Side chain choices in a minibinder against a bacterial response regulator

The target is a bacterial two component response regulator.

Target sequence: MNQRAAVIAVVDDDPQVLESLQELLESAGFTPRTFSSGAAFLAVGLSEVDVLITDIGMPDMDGFELQACVEEKHPHISIFLISGRHEKSDRKSSRTEKILRKPFDGHALLESIRRTLATHH

Starting minibinder sequence: GLYEEFAAAVEALRELFNENREEFVEALGEEFAEALEEFLERPSLEAFDRINHFFLEKAYYFFHQPNPAPLRELVKQARERFRRLRELRRRIQ

Predicted complex (target, then binder):
């Protein structure tokens, strides 16, 4: 196997979003891993994850908190934050330039992931 | 055989669409609804591959925004129909 499919972790508390993202990512040739919370994601080993897509406006642990945890321990993981329409999470992390505002189409998401992966070594 | 199962799954999708055409337009857009109608009139494996990708992108967009519960239920049902078709399509290869 000369190249493995990129592993894309998805964190969102809406199961319909997770299922739709899983199907979209699989159709594009990626290996999705879906989680209903940041805590559930952090409870597994992260060494094989290439990209994390997380909703910002989650209860308990929001996407910025998750980003901080991941960047501290696994700086090689590229992170996309998804911003809710009605939630003005006005914190713009200077550490990430990949904030996607809802609504956005799946084609744009897939292209952004491909661009990010093309910069990985 | 697999082609008969595929045709039956297409009929399940057709029934769902015909009973809910206006809701499909509201939830997933007129362009998608017209493409789905075209596929349902002239089904083929190649046409399915195209409409399936279109559906996946539209459903993803739909679930990332607030929508009334009846529309969310319809799109979940459509996803089940497309999931069955994709499974069969993979096995027909």

Every structure and outcome here is a computed prediction, and none has been tested by experiment.

What happens when R83T puts a threonine in place of an arginine on the binder's helix 4?

Result: The mutation is predicted to impair binding. Arg83 forms salt bridges with the target's Glu19 and Glu23, whereas the threonine variant cannot be placed on the target with confidence. A short, neutral side chain probably cannot replace a long, positive one beside these acids. The starting design remains the parent, the best design so far and the basis for the next step.

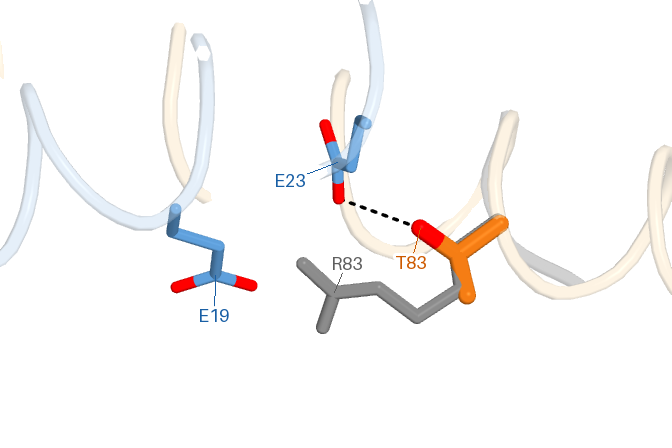
R83T near target Glu19 and Glu23, with the old side chain in gray, the new one in orange and target residues in blue. Each close-up shows one of several predicted models, with close polar atoms joined by dashes; the text goes by what most predictions agree on, which may be fewer bonds.

How does L56M fare, exchanging one hydrophobic side chain for another on the binder's helix 3?

Result: Predicted affinity is lower, and the parent keeps leucine. Leu56 rests against the target's Glu23. No reliable pose emerges with methionine, so its contacts are unknown, though its flexible chain may fit less well than branched leucine.

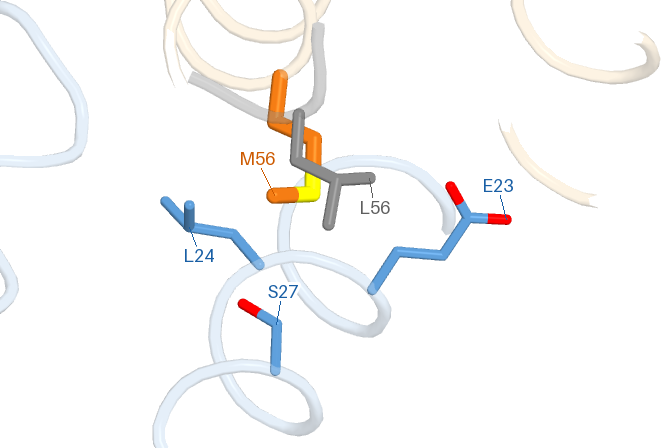
L56M beside target Glu23, Leu24 and Ser27.

What about E57D, which shortens the neighbouring acid on helix 3?

Result: This step is predicted to be neutral and is not carried forward. Glu57 lies against the target's His107. Asp57 hydrogen bonds to the backbone of target Gly106 and His107, but also presses against the negatively charged Asp105 beside them. The new bonds and the repulsion may roughly cancel.

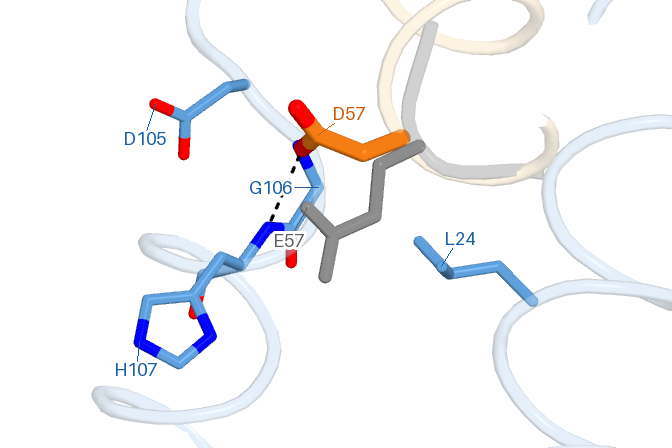
E57D among target Leu24, Asp105, Gly106 and His107.

Suppose L56A trims the binder's Leu56 to a methyl group. What follows?

Result: The modelled interaction gets weaker, so the parent stands. Leucine touches the target's Glu23, while the alanine variant has no dependable pose to inspect. Taken with methionine, this suggests that both the bulk and the shape of leucine matter.

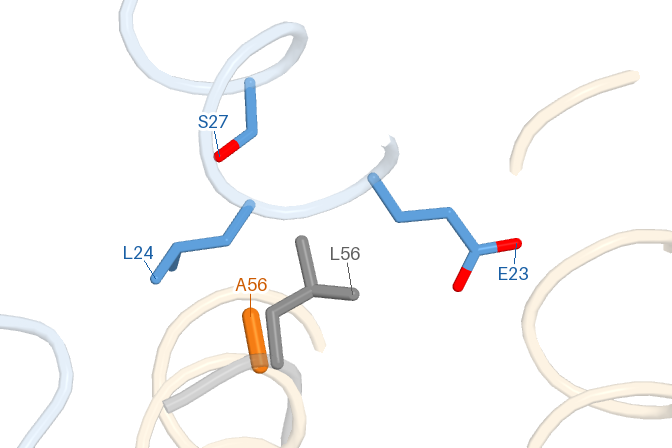
L56A laid onto the parent's pose, with target Glu23, Leu24 and Ser27.

What does H64Q do, replacing a histidine ring with an amide at the end of the binder's helix 3?

Result: The mutation is predicted to improve binding greatly, and this variant becomes the parent. His64 sits among target Val17, Leu21, Ile82, Lys102 and Phe104. Gln64 instead lies against target Pro103 and Phe104 and hydrogen bonds to the Phe104 backbone. Loops often leave backbone groups free for a partner, and a flexible amide reaching one plausibly explains the gain. Elsewhere, the binder's His53 gains a hydrogen bond to target Ser27, while its Arg79 loses one to the backbone of target Gln16.

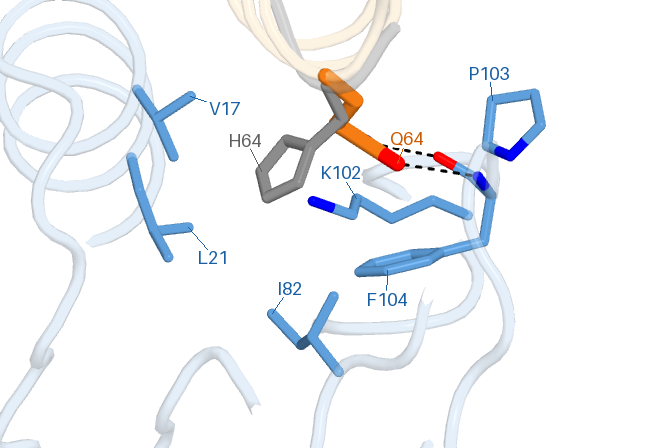
H64Q with target Val17, Leu21, Ile82, Lys102, Pro103 and Phe104.

How does this parent respond to H53T, a smaller polar residue earlier in helix 3?

Result: Predicted affinity is about the same, and histidine stays. His53 hydrogen bonds to the target's Ser27, which Thr53 only grazes. That bond seems to add little, perhaps because water can satisfy both partners about as well.

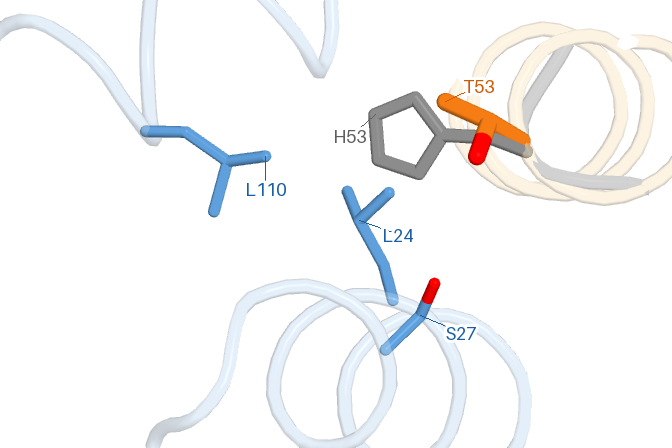
H53T near target Leu24, Ser27 and Leu110.

What comes of enlarging an aromatic side chain on the binder's helix 3 with Y60W?

Result: The change is predicted to be deleterious and is dropped. Tyr60 contacts target Ser20, Leu21, Leu24, Phe104, Gly106 and Leu109. Trp60 keeps Leu21, Leu24 and Phe104 from that set, adding target Val17 and a hydrogen bond to the Phe104 backbone. Binder Arg79 regains its bond to the target's Gln16 backbone, and binder His53 loses its bond to target Ser27. The larger ring may fit awkwardly enough to outweigh the added bonds.

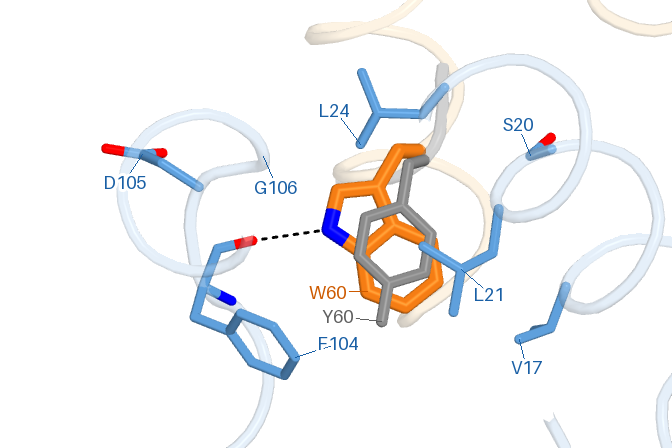
Y60W among target Val17, Ser20, Leu21, Leu24, Phe104, Asp105 and Gly106.

And if R79K swaps one positive residue for another on the binder's helix 4?

Result: The modelled interaction is essentially unchanged, and arginine is retained. Like Arg79, Lys79 hydrogen bonds to target Gln16 and Ser20 and forms a salt bridge with target Glu19, although it no longer leans on target Glu23. Keeping the polar contacts appears to be enough.

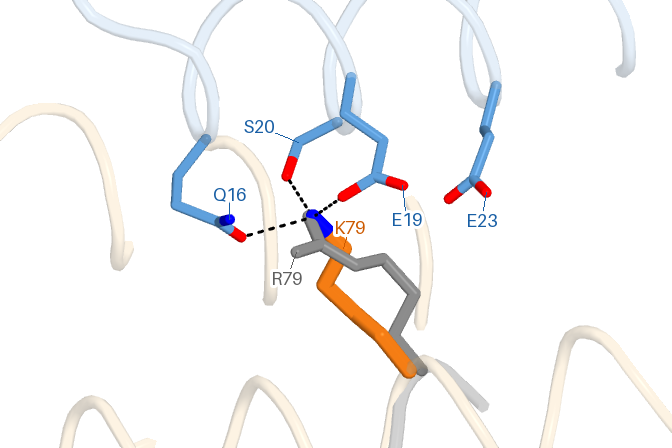
R79K facing target Gln16, Glu19, Ser20 and Glu23.

What happens when Q64F puts a nonpolar ring at binder position 64?

Result: Predicted affinity falls, so glutamine remains. Phe64 gives up glutamine's contacts with target Pro103 and Phe104, including the backbone hydrogen bond, and lies against target Asp55, Ile82, Ser83 and Gly84. Binder Glu57 now touches target Gly106, and binder Tyr60 and Tyr61 touch target Asp105, while Tyr60 leaves target Ser20. The new packing apparently does not repay the lost bond.

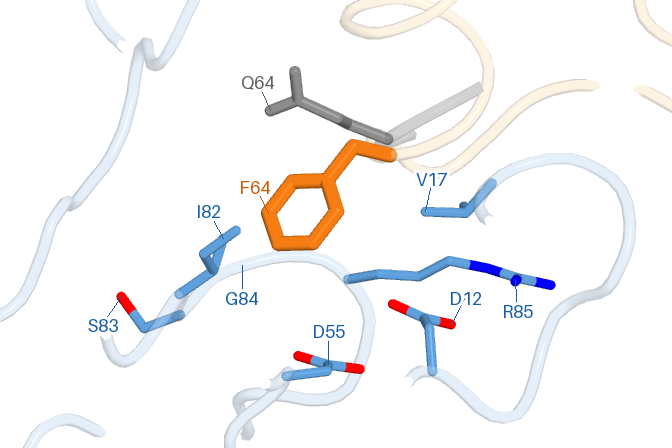
Q64F near target Asp12, Val17, Asp55, Ile82, Ser83, Gly84 and Arg85.

Next door on helix 3, F63N turns a ring into a small amide. What should we expect?

Result: The modelled interaction gets much weaker, and the parent is unchanged. Phe63 covers target Gln16 and Val17. Asn63 still touches Gln16 and hydrogen bonds to target Ser20, but loses Val17. Ser20 in turn loses its contact with binder Tyr60 and its hydrogen bond to binder Arg79. The likely cost is lost hydrophobic cover, together with a new bond that displaces existing interactions.

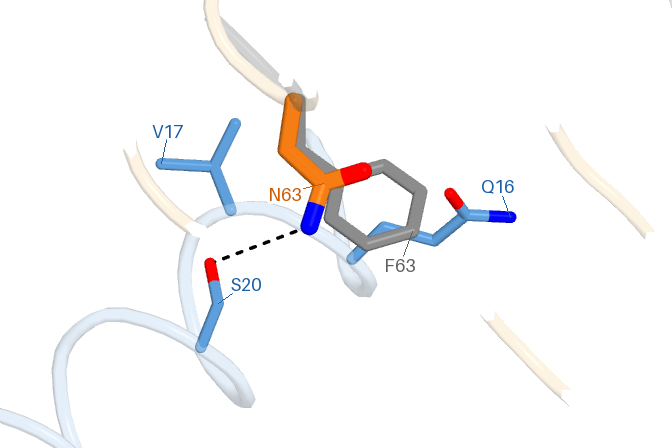
F63N beside target Gln16, Val17 and Ser20.

How does a polar residue fare at binder position 56, in L56Q?

Result: It is predicted to impair binding and is set aside. Gln56 contacts target Glu23 and Leu24, just as leucine does in this parent. Binder Glu57 also gains contact with target Leu24, and binder Arg86 with target Glu23, so the contacts alone do not explain the loss. With methionine and alanine also disfavored, the site seems to prefer a branched hydrophobic group of leucine's size.

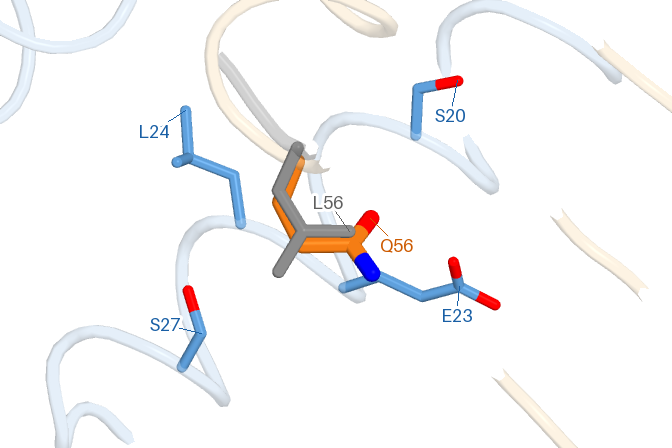
L56Q with target Ser20, Glu23, Leu24 and Ser27.

What is the effect of Q65M, in the binder's loop after helix 3?

Result: The step is predicted to be neutral, and the parent keeps glutamine. Both side chains rest on the target's Pro103. They are similar in length, and the proline ring presumably accepts either.

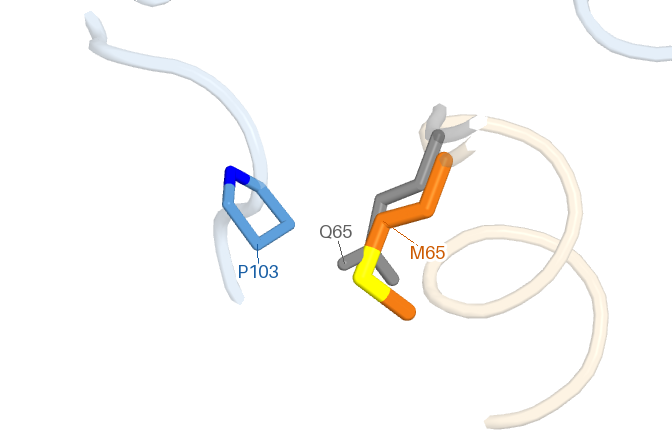
Q65M next to target Pro103.

What if E41A removes a negative charge from the binder's helix 2?

Result: Predicted affinity hardly moves, and the mutation is not kept. Neither Glu41 nor Ala41 makes a lasting contact with the target, which probably explains the indifference.

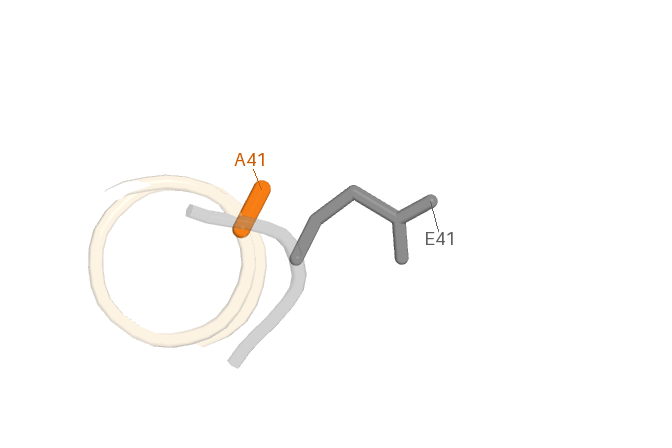
E41A, with no target residue close enough to be drawn.

Back on helix 3, how does Y60L do, replacing tyrosine with a smaller aliphatic residue?

Result: The mutation is predicted to be beneficial and joins H64Q in a new parent. Tyr60 spans target Ser20, Leu21, Leu24, Phe104, Gly106 and Leu109, of which Leu60 touches only Ser20 and Leu21. Binder Arg79 recovers its hydrogen bond to the target's Gln16 backbone, while binder His53 loses its bond to target Ser27 and binder Tyr61 parts from target Phe104. The same hydrogen bond changes accompany tryptophan, so they cannot alone explain the gain. Leucine ranks above tyrosine and tyrosine above tryptophan, suggesting that less bulk lets the helix seat more comfortably.

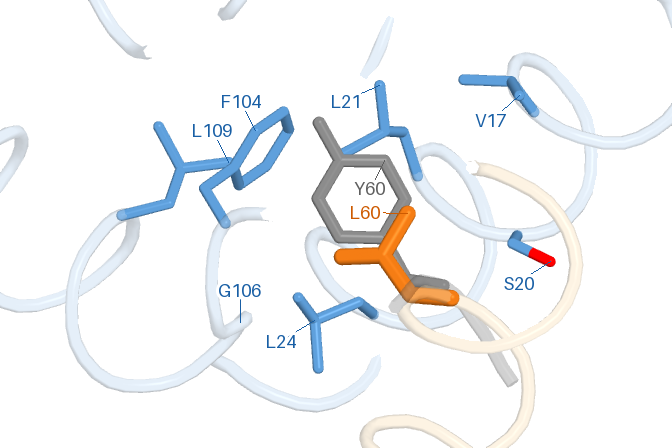
Y60L among target Val17, Ser20, Leu21, Leu24, Phe104, Gly106 and Leu109.

What does R72V do, trading a charge for a short hydrophobic group on the binder's helix 4?

Result: The modelled interaction holds about level, and the parent stays. Arg72 only brushes target Asp14 and Gln16 in this parent, and Val72 has no persistent target contact. There seems to be little here to lose.

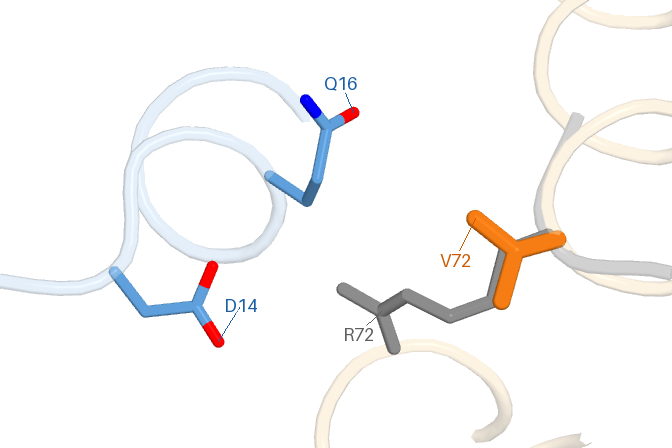
R72V near target Asp14 and Gln16.

How does Q64F fare now that the binder carries Leu60?

Result: It is again predicted to be deleterious, and Gln64 is kept. This time Phe64 stays against target Pro103 and Phe104 and also reaches target Val17, Ile82 and Lys102. In both settings the ring lacks glutamine's hydrogen bond to the Phe104 backbone, which supports the inference that this bond matters more than broader packing.

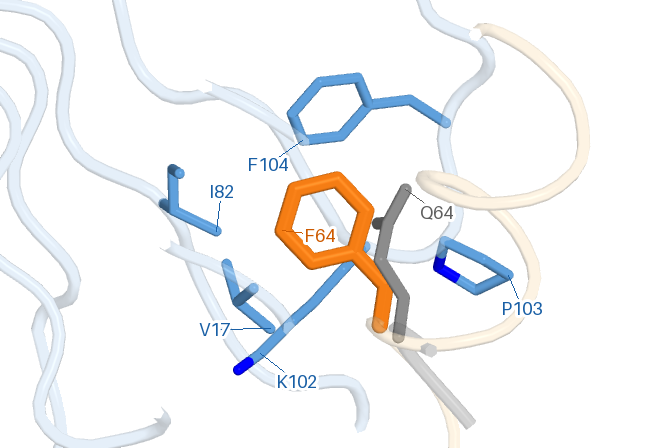
Q64F with target Val17, Ile82, Lys102, Pro103 and Phe104.

What follows when K76G removes a side chain from the binder's helix 4?

Result: Predicted affinity is lower, so lysine stays. Lys76 lies against the target's Gln16, and Gly76 holds no steady contact. Glycine also tends to destabilize helices, so lost packing, a looser helix or both may be responsible.

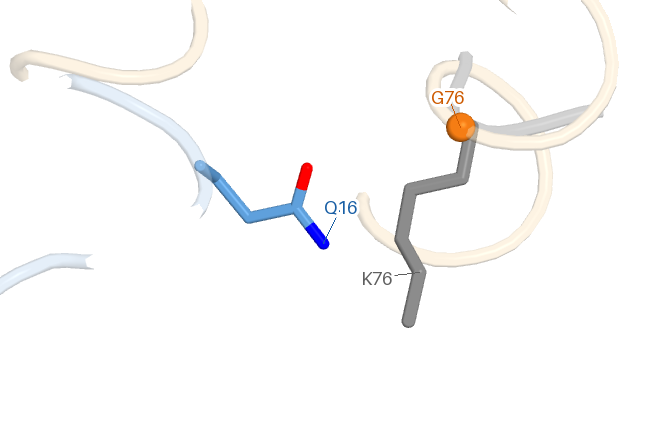
K76G beside target Gln16.

What about a small polar residue at binder position 72, with R72T?

Result: This is predicted to be neutral, and the parent is retained. Thr72 loses arginine's faint contacts with target Asp14 and Gln16, and binder Arg79 loses its bond to the Gln16 backbone. As with valine, the position appears tolerant.

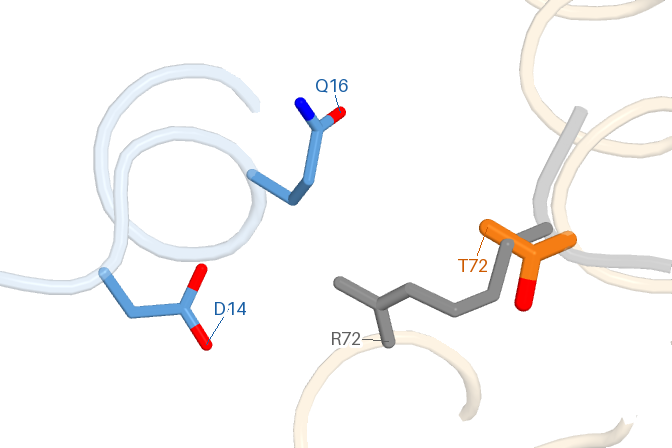
R72T near target Asp14 and Gln16.

What happens if N52D turns an amide into an acid on the binder's helix 3?

Result: Predicted binding is much the same, and the mutation is not adopted. Asn52 scarcely reaches the target's Ser27, and Asp52 makes no regular target contact. The added charge is probably too peripheral to matter.

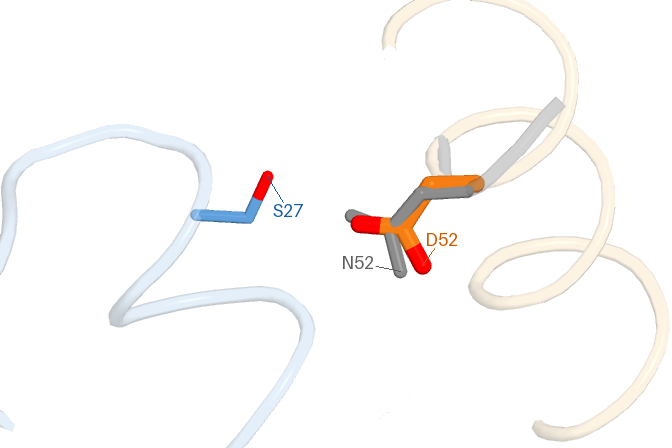
N52D near target Ser27.

The best design of the series carries H64Q and Y60L. Its predicted binding is far better than that of the starting design, and its interface is modelled with confidence.

Final sequence: GLYEEFAAAVEALRELFNENREEFVEALGEEFAEALEEFLERPSLEAFDRINHFFLEKALYFFQQPNPAPLRELVKQARERFRRLRELRRRIQ

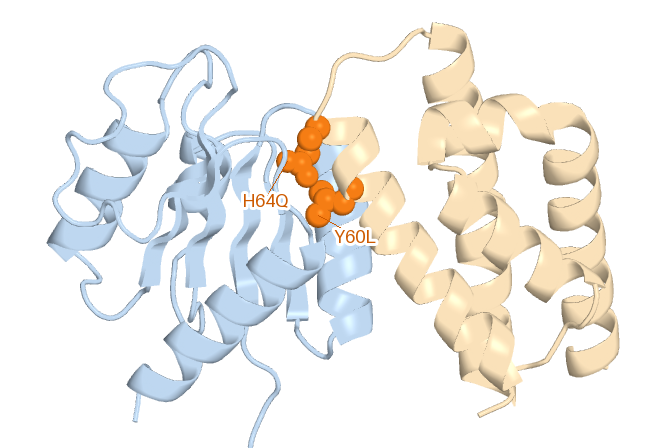
The whole final complex, with the target in pale blue, the binder in pale orange and the side chains changed by Y60L and H64Q as orange spheres.

What, then, does this target want from a binder? On helix 3, the predictions favor glutamine at position 64, where it can hydrogen bond to the backbone of target Phe104. They favor leucine at 56 against target Glu23 and Leu24, leucine at 60 against target Ser20 and Leu21, and phenylalanine at 63 over target Gln16.

On helix 4, they favor long, positive side chains facing the target's Glu19 and Glu23. The binder's Arg79, Arg83 and Arg86 supply these salt bridges. Lysine serves about as well at 79, and the case for Arg86 rests on its contacts alone. Binder Lys76 adds packing against target Gln16, while binder positions 41, 52, 53, 57, 65 and 72 tolerate the substitutions tried.

The predictions argue against bulky aromatics at binder position 60, histidine or phenylalanine at 64, and methionine, alanine or glutamine at 56. They also disfavor glycine at 76, threonine at 83 and, especially, asparagine at 63. Overall, they favor a side chain of suitable shape and chemistry over one that simply touches more of the target.